# Nanobody variants against an actinomycete acyl carrier protein

The target was an acyl carrier protein from Actinomycetes.

Target sequence: MPPSEAVEPAPAAQANNEGDDVVDRPTARAIRSDLQSDLARVLYCDETDLSDDATFVELGLDSILGLEFLASINARYGIRENIDAVYEHPTLAQLTQYLAQRVSAQAGDR

Starting nanobody, numbered sequentially along the chain: QVQLQESGGGLVQPGGSLRLSCAASGLTSSINTMGWFRQAPGKEREFVAMINRLSGRIDYADSVKGRFTISRDNGKNTVYLQMDSLKPEDTAVYYCAAASRIVRSDYFGSFADSWGQGTQVTVSS

In silico complex, binder last:
Amino acid sequence: MPPSEAVEPAPAAQANNEGDDVVDRPTARAIRSDLQSDLARVLYCDETDLSDDATFVELGLDSILGLEFLASINARYGIRENIDAVYEHPTLAQLTQYLAQRVSAQAGDR
Amino acid sequence: QVQLQESGGGLVQPGGSLRLSCAASGLTSSINTMGWFRQAPGKEREFVAMINRLSGRIDYADSVKGRFTISRDNGKNTVYLQMDSLKPEDTAVYYCAAASRIVRSDYFGSFADSWGQGTQVTVSS
Repeated sequence: MPPSEAVEPAPAAQANNEGDDVVDRPTARAIRSDLQSDLARVLYCDETDLSDDATFVELGLDSILGLEFLASINARYGIRENIDAVYEHPTLAQLTQYLAQRVSAQAGDR
Repeated sequence: QVQLQESGGGLVQPGGSLRLSCAASGLTSSINTMGWFRQAPGKEREFVAMINRLSGRIDYADSVKGRFTISRDNGKNTVYLQMDSLKPEDTAVYYCAAASRIVRSDYFGSFADSWGQGTQVTVSS
């Protein structure tokens, strides 16, 4: 059995519908929720303490914890970002937006 | 490099009130969580209340909910613990604590970077 839940198919390259990539289901909202859960676990904090606009450094994410957070992201989405993704997109809002595009591009679609 | 100074402890009768203050100085911009613990004679130090700087989230120990209120000033460098309806079981040394990280209350004691020296609260008739 494949371990992944992948994307249900089909979809999608072109287009449309925007998203028709059916795969749009891993939407920005879903990614935001995943990142919030992963970050709260890495920081040992409550998810409700994590605002969209605070930087990870302001929340107390140091370089060691940042690598742990990155590792969870890479494992969850099957991607291989380096730590620059976290530093160049240093809030949950910005990182969510980046990863939504990155994960959609990996699906080969739209 | 954060220093914490408590004040406001004292002797009070059951049912009375006290207000504790904790002023932070030094590298205070790095503080994300501040709060209070207490330790009664012969007992382990226990969590009382905390407030997160960025979200404003507040948590209390179950034993003090409804009676104690944590708050902070505009600069977020001083926190207060208003203690109402005090009981003899509240007798303890109260310690202010601060952490550079956002943490849940059950991890706050483990991650606190700075502690005050404590102020005695005694509830006795």

All structures and outcomes described here were computed, and none was measured in an experiment.

## 1. L54P and R101I

In the starting nanobody, the first reference, L54 in CDR2 rested against target E58. R101 in CDR3 lay against target L43 and hydrogen-bonded to its backbone. Replacing both was predicted to impair binding.

No reliable pose emerged, so the new contacts were unknown. Proline may have distorted CDR2, or the beta-branched isoleucine may have fitted poorly in CDR3.

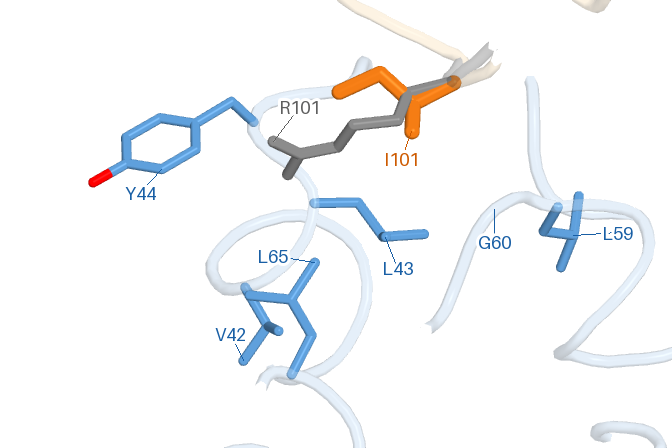
R101I overlaid on the reference pose, with the old side chain gray, the new one orange, and target residues including L43, G60 and L65 blue. The close-ups each come from a single predicted structure, whose polar contacts are dashed; the text goes by what most predictions agree on, which may be fewer bonds.

## 2. N32H and R104Y

N32 in CDR1 hydrogen-bonded to the backbone of target E58. R104 in CDR3 made a backbone-to-backbone hydrogen bond with target Y44 and lay across target C45 and D46. This variant came out behind in the prediction.

Its placement was uncertain. Tyrosine could in principle have kept the backbone bond, but it removed a positive charge beside the acidic target D46, a plausible cost.

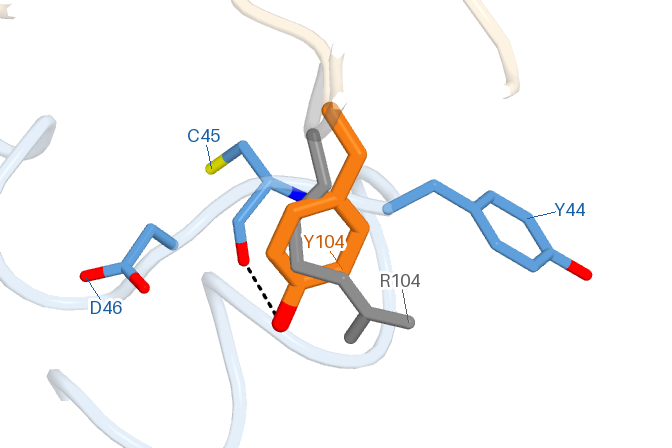
Binder R104Y beside target Y44, C45 and D46.

## 3. R53Y and Y107D

R53 in CDR2 only grazed target E58, while Y107 in CDR3 leaned on target Y44. Predicted affinity was lower than for the reference.

The complex could not be modelled with confidence. Both replacements made the binder more negative, which probably suited this acidic surface poorly.

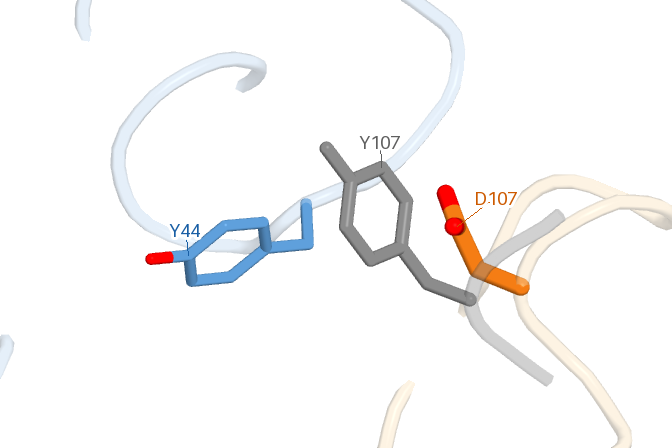
Binder Y107D next to target Y44.

## 4. R57K, I102Y and Y107V

R57 in CDR2 formed a salt bridge with target D46, hydrogen-bonded to target T48 and touched target D49. In CDR3, I102 sat against target C45, D49 and L59, and Y107 against target Y44. The variant was predicted to bind more weakly.

With no dependable pose, the cause stayed open. Tyrosine may have been too bulky at 102, and lysine offers fewer hydrogen-bonding directions than arginine.

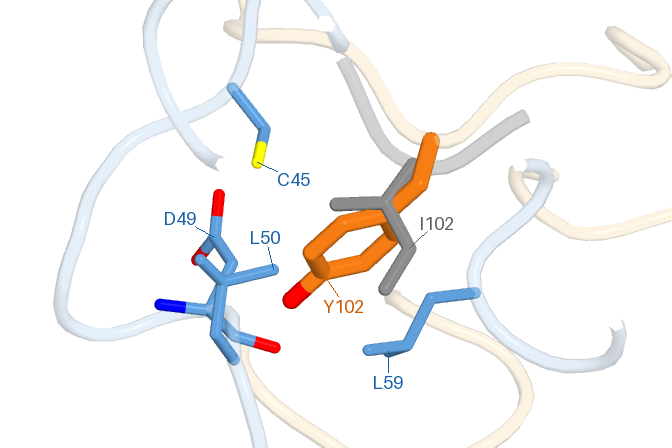
Binder I102Y among target C45, D49, L50 and L59.

## 5. N52R and I102A

N52 in CDR2 scarcely reached target D49, one of the residues that binder I102 covered along with target C45 and L59. The pair was expected to enhance affinity, and this variant became the reference.

R52 formed salt bridges with target D46 and D49 and settled against the latter, where binder R57 no longer packed. A102 kept only faint contacts. The added charge probably complemented the two aspartates, and alanine may have made room for it, though neither replacement was tested alone.

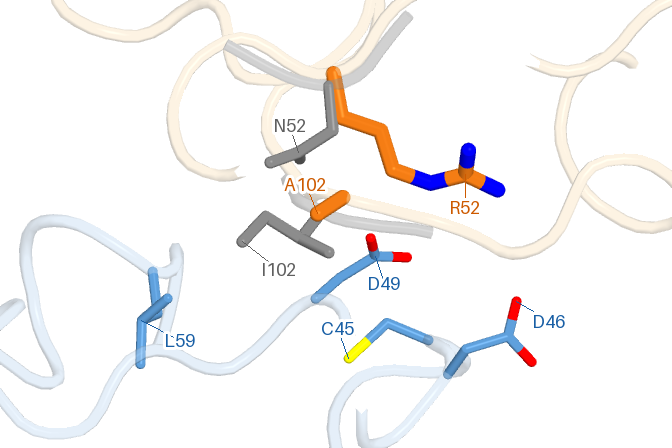
Binder I102A and N52R with target C45, D46, D49 and L59.

## 6. R101L and S110V

In the new reference, R101 lay against target L43, while S110, also in CDR3, had no lasting target contact. Predicted affinity was much higher, and both replacements were carried forward.

L101 kept the contact with target L43 and also reached target G60 and L65, a nonpolar patch that plausibly suited leucine. V110 still made no consistent contact, so any contribution from it was presumably indirect, perhaps through loop shape.

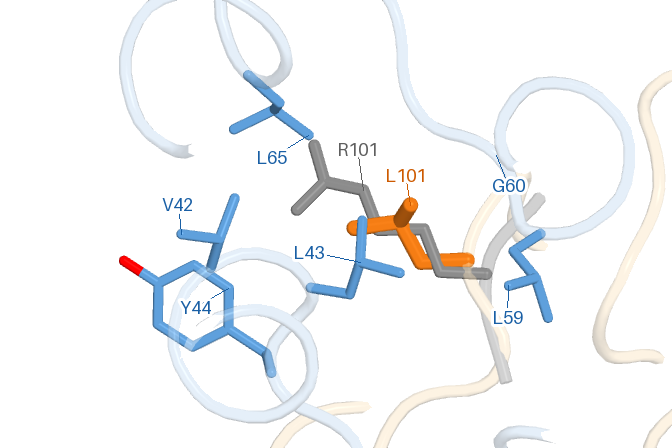
Binder R101L near target L43, L59, G60 and L65.

## 7. A102I and F111L

A102 lightly brushed target C45, D49 and L59, and F111 in CDR3 rested on target Y44. The variant came out far behind the reference in the prediction.

No trustworthy pose was found. Restoring isoleucine may have crowded binder R52 near target D49, while leucine at 111 gave up an aromatic partner for the target's tyrosine.

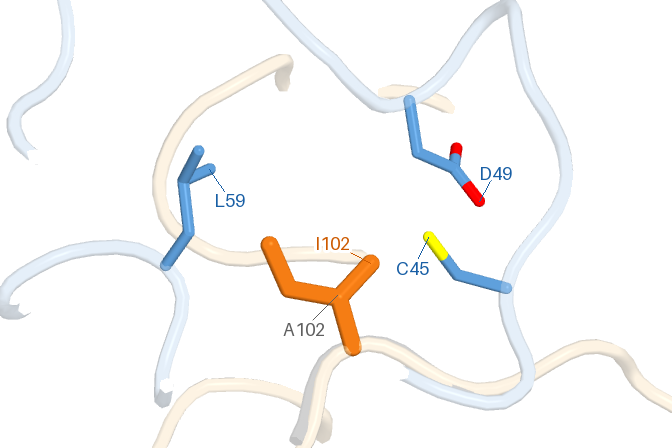
Binder A102I facing target C45, D49 and L59.

## 8. A99S, L101R and Y107G

Within CDR3, A99 had no regular target contact, L101 covered target L43, G60 and L65, and Y107 leaned on target Y44. Together the replacements were predicted to improve binding, making this the reference.

S99 stayed off the interface, R101 again touched target L43 and hydrogen-bonded to its backbone, and G107 only skimmed target Y44. Nearby, binder D106 gained a hydrogen bond to that tyrosine. Binder R104 now lay against it too, and traded packing on target D46 for a salt bridge, while binder L54 eased away from target E58.

Glycine may have let the loop settle differently around target Y44. The combined result did not show that arginine was preferable to leucine at 101.

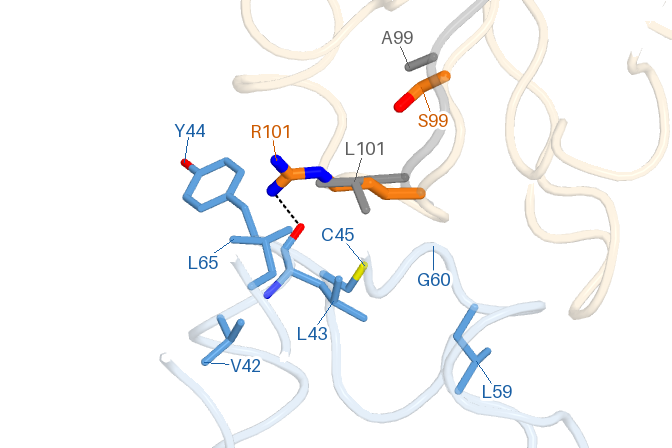
Binder L101R and A99S, with target residues including L43, Y44, G60 and L65.

## 9. R104G and F111L

R104 now engaged target Y44, C45 and D46 through a backbone bond, packing and a salt bridge. F111 also touched target Y44. These replacements were expected to reduce affinity sharply.

The pose was unresolved. Glycine removed the side chain needed for the salt bridge and may have loosened the loop, while the loss of the ring at 111 could have added to the damage.

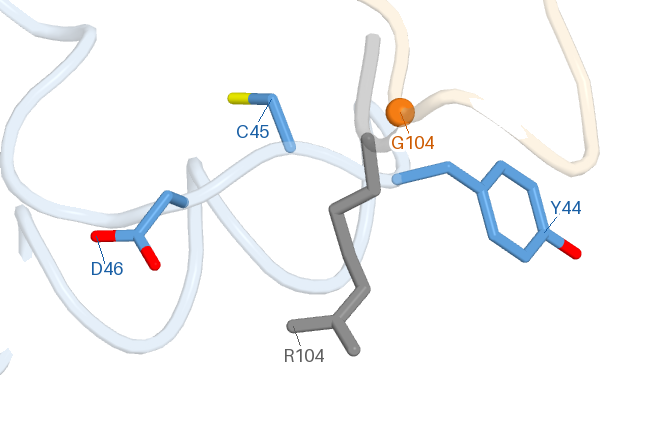
Binder R104G alongside target Y44, C45 and D46.

## 10. R52P, R57L and G107R

In this reference, R52 formed a salt bridge with target D49, and R57 paired with target D46 and D49. G107 hardly met target Y44. The variant was predicted to bind far more weakly.

Its contacts could not be assigned. Removing both arginines facing the aspartates was the likeliest cause, and a new arginine in CDR3 evidently did not compensate.

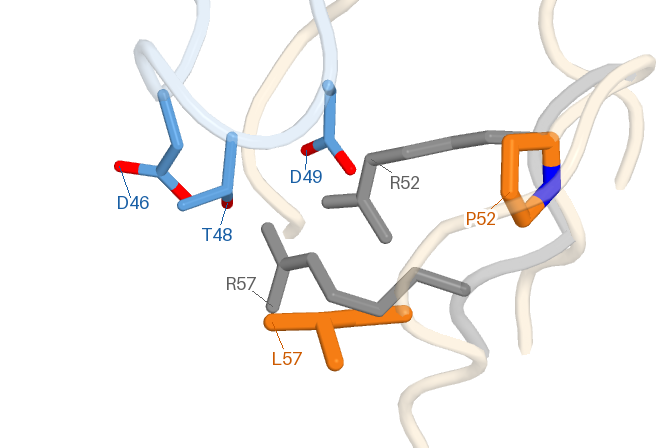
Binder R57L and R52P overlaid on the reference pose, near target D46, T48 and D49.

## 11. S55I, R104H and F111Y

S55 in CDR2 touched and hydrogen-bonded to target D49. R104 spanned target Y44 to D46, and F111 adjoined target Y44. Predicted affinity was much lower.

No convincing arrangement emerged. Isoleucine lacks the serine hydroxyl and histidine is mostly uncharged at neutral pH, so interactions with both aspartates may have suffered. The effect of F111Y could not be separated out.

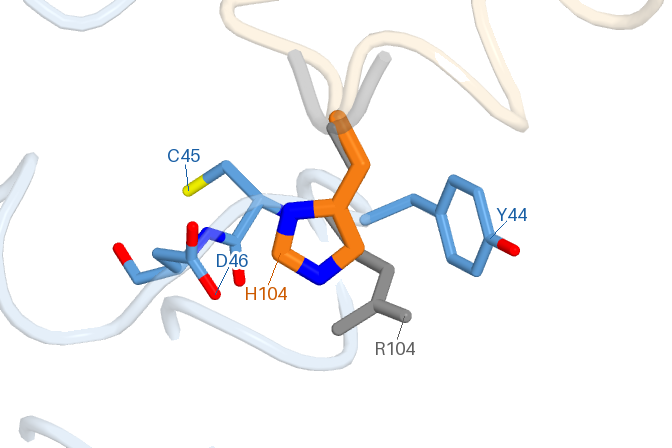
Binder R104H near target Y44, C45 and D46.

## 12. V103I and R104H

V103 in CDR3 made glancing contact with target Y44 and C45, next to the salt bridge between binder R104 and target D46. The pair was predicted to impair binding severely.

Here the contacts could be read. I103 pressed against target Y44, and binder R57 gained packing against target D46. H104 kept the backbone bond, lay along target Y44 to D46 and hydrogen-bonded to the aspartate. Exchanging a salt bridge for a hydrogen bond may have outweighed the extra packing, although strain from I103 remained possible.

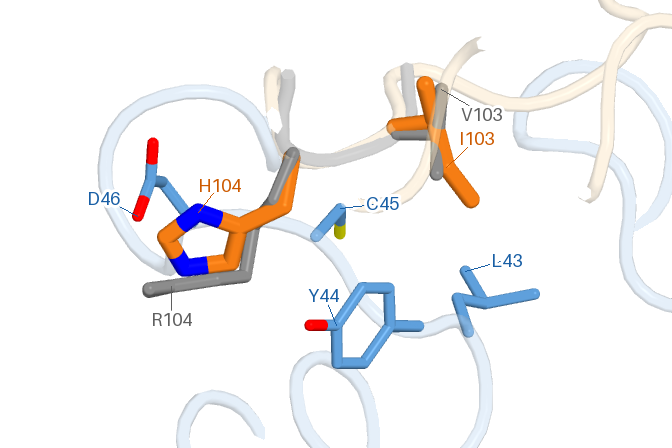
Binder R104H and V103I with target L43, Y44, C45 and D46.

## 13. N32Y and L54I

N32 hydrogen-bonded to the backbone of target E58, and L54 sat at the fringe of target S51, A54 and L59. The prediction put this variant far behind.

Y32 bonded instead to the backbone of target D49 and rested on target L59. I54 met target A54 and E58, and binder R57 added packing against target D46. These contacts did not readily explain the large drop, unless the original asparagine bond was especially valuable.

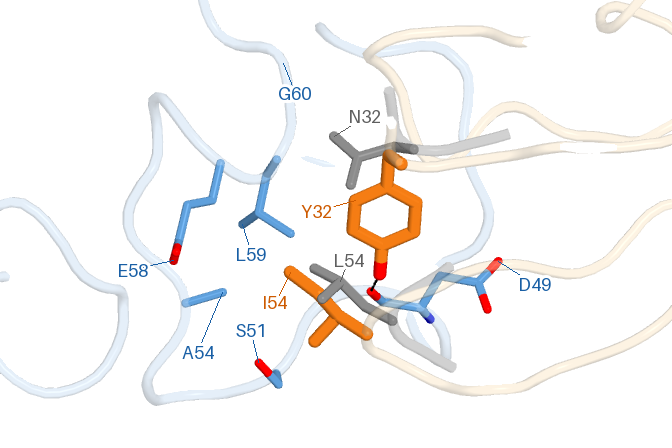
Binder N32Y and L54I, with target residues including D49, A54, E58 and L59.

## 14. R52N and R104H

R52 and R104 formed salt bridges with target D49 and D46, respectively. Replacing them was expected to reduce affinity greatly.

The binder could not be placed reliably. Asparagine at 52 had scarcely reached target D49 in the starting design, and losing positive charge in both CDR2 and CDR3 probably weakened the modelled attraction.

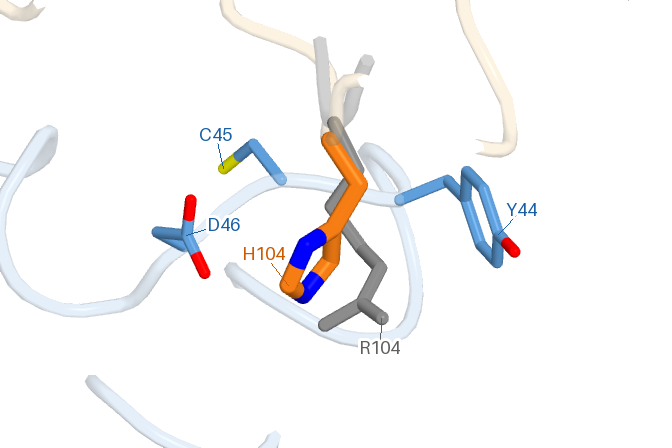
Binder R104H opposite target Y44, C45 and D46.

## 15. N32A and R57K

N32 supplied the hydrogen bond to the target E58 backbone, while R57 bridged target D46 and D49. The variant's predicted affinity was far lower.

There was no clear pose to inspect. Alanine cannot make a side-chain hydrogen bond, and lysine, despite keeping the charge, may have spanned the carboxylates less well than arginine's broad guanidinium group.

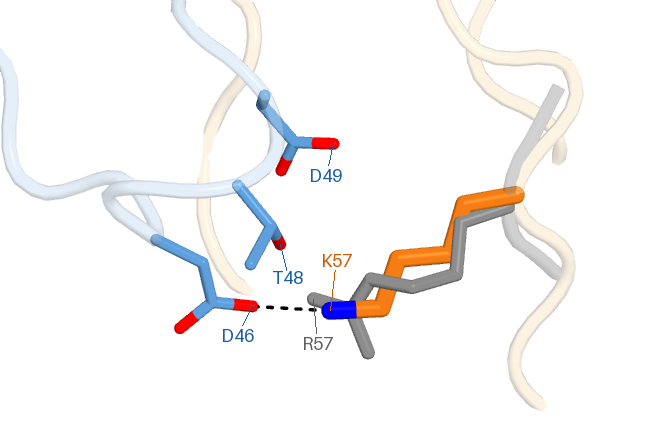
Binder R57K beside target D46, T48 and D49.

## 16. L54H, S100G and R104H

L54 grazed target S51, A54 and L59, and S100 in CDR3 brushed target L59 and G60. R104 was closely engaged with target Y44 to D46. This combination was predicted to bind much more weakly.

Its geometry remained uncertain. The result resembled those of the earlier variants containing R104H, though extra flexibility from glycine could also have contributed.

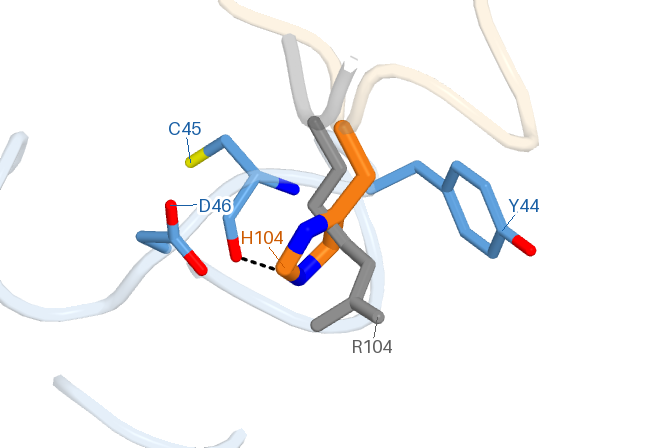
Binder R104H with target Y44, C45 and D46.

## 17. S100T, R104H and S105Y

All three replacements lay in CDR3. S100 only just reached target L59 and G60, R104 held its salt bridge to target D46, and S105 had no persistent contact. The variant came out far behind in the prediction.

No settled pose was obtained. The lost arginine was again a reasonable suspect, with added bulk nearby possibly disturbing the loop.

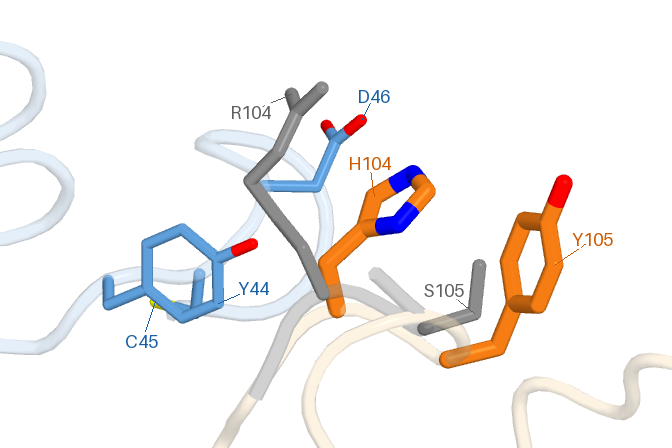
Binder R104H and S105Y near target Y44, C45 and D46.

## 18. R52K and G107S

R52 lay against target D49 in a salt bridge, and G107 made marginal contact with target Y44. These replacements were predicted to impair binding greatly.

K52 kept both interactions with target D49, and S107 still only skimmed target Y44. Elsewhere, binder S55 lost its packing on target D49, and binder R101 lost its hydrogen bond to target L43. Binder R104 went from a salt bridge to simple packing on target D46. This suggested that conservative replacements had shifted the loops, perhaps because position 107 needed a backbone shape easiest for glycine.

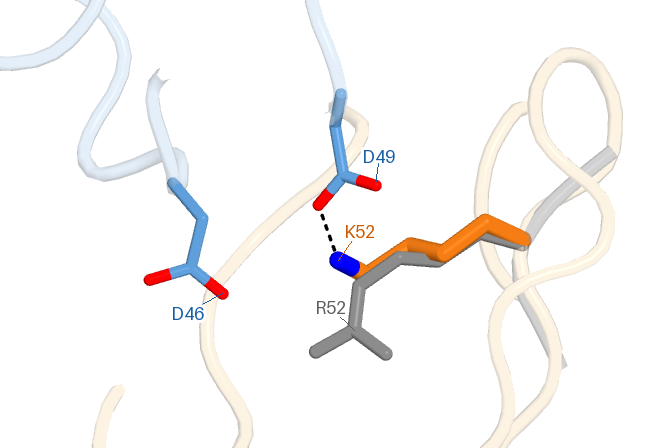
Binder R52K facing target D46 and D49.

## 19. A102F and R104Y

A102 lightly touched target C45, D49 and L59, while R104 ran along target Y44 to D46. Introducing the two aromatic residues was expected to reduce affinity by a wide margin.

The modelled placement was unreliable. Phenylalanine probably overfilled the space at 102, and tyrosine could not supply the salt bridge at 104.

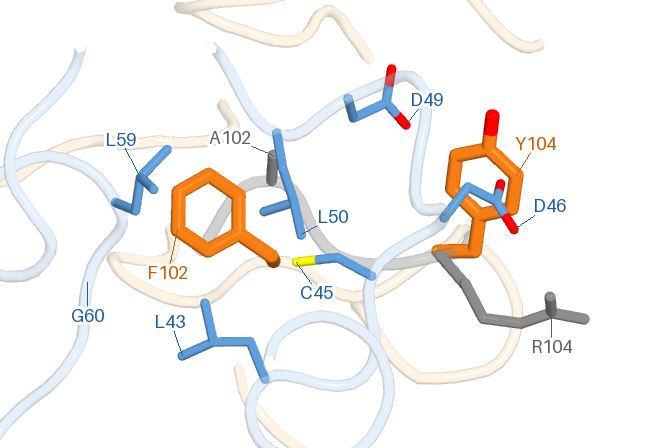
Binder R104Y and A102F overlaid on the reference pose, with target residues including C45, D46, D49 and L59.

## The best design and what the predictions favored

Variant 8 was the best overall, with a confidently modelled interface and much higher predicted affinity than the start. It carried N52R, A99S, I102A, Y107G and S110V, with position 101 back at arginine.

Final sequence: QVQLQESGGGLVQPGGSLRLSCAASGLTSSINTMGWFRQAPGKEREFVAMIRRLSGRIDYADSVKGRFTISRDNGKNTVYLQMDSLKPEDTAVYYCAASSRAVRSDGFGVFADSWGQGTQVTVSS

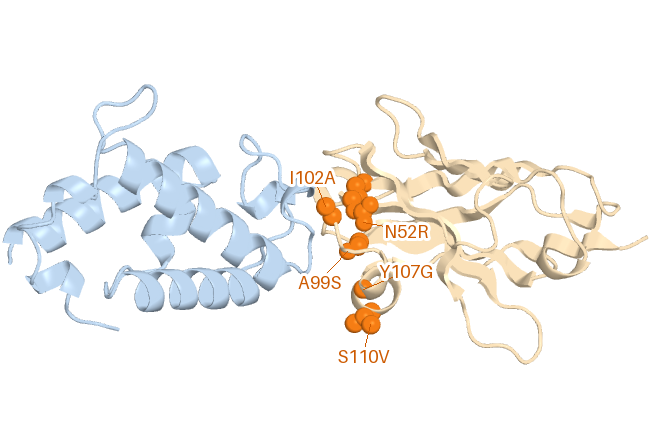
The final complex, with the target pale blue, the binder pale orange and side chains that differ from the start as orange spheres.

Because replacements always came in groups, the preferences at single positions were inferences. Above all, the predictions favored arginines at binder positions 52, 57 and 104 facing target D46 and D49, supported by a small hydrogen-bonding serine at 55. Around target Y44, they favored the backbone bond from binder R104, a hydrogen bond from binder D106 and the aromatic ring of binder F111. Binder N32 provided a polar link to the target E58 backbone. Position 101 accepted either arginine, bonding to the target L43 backbone, or leucine, covering the adjacent nonpolar patch.

The predictions also favored small residues among these anchors, namely alanine at 102 and glycine at 107. They disfavored variants with bulk at 102, uncharged residues or even lysine in place of the salt-bridging arginines, or replacements of binder N32 or F111.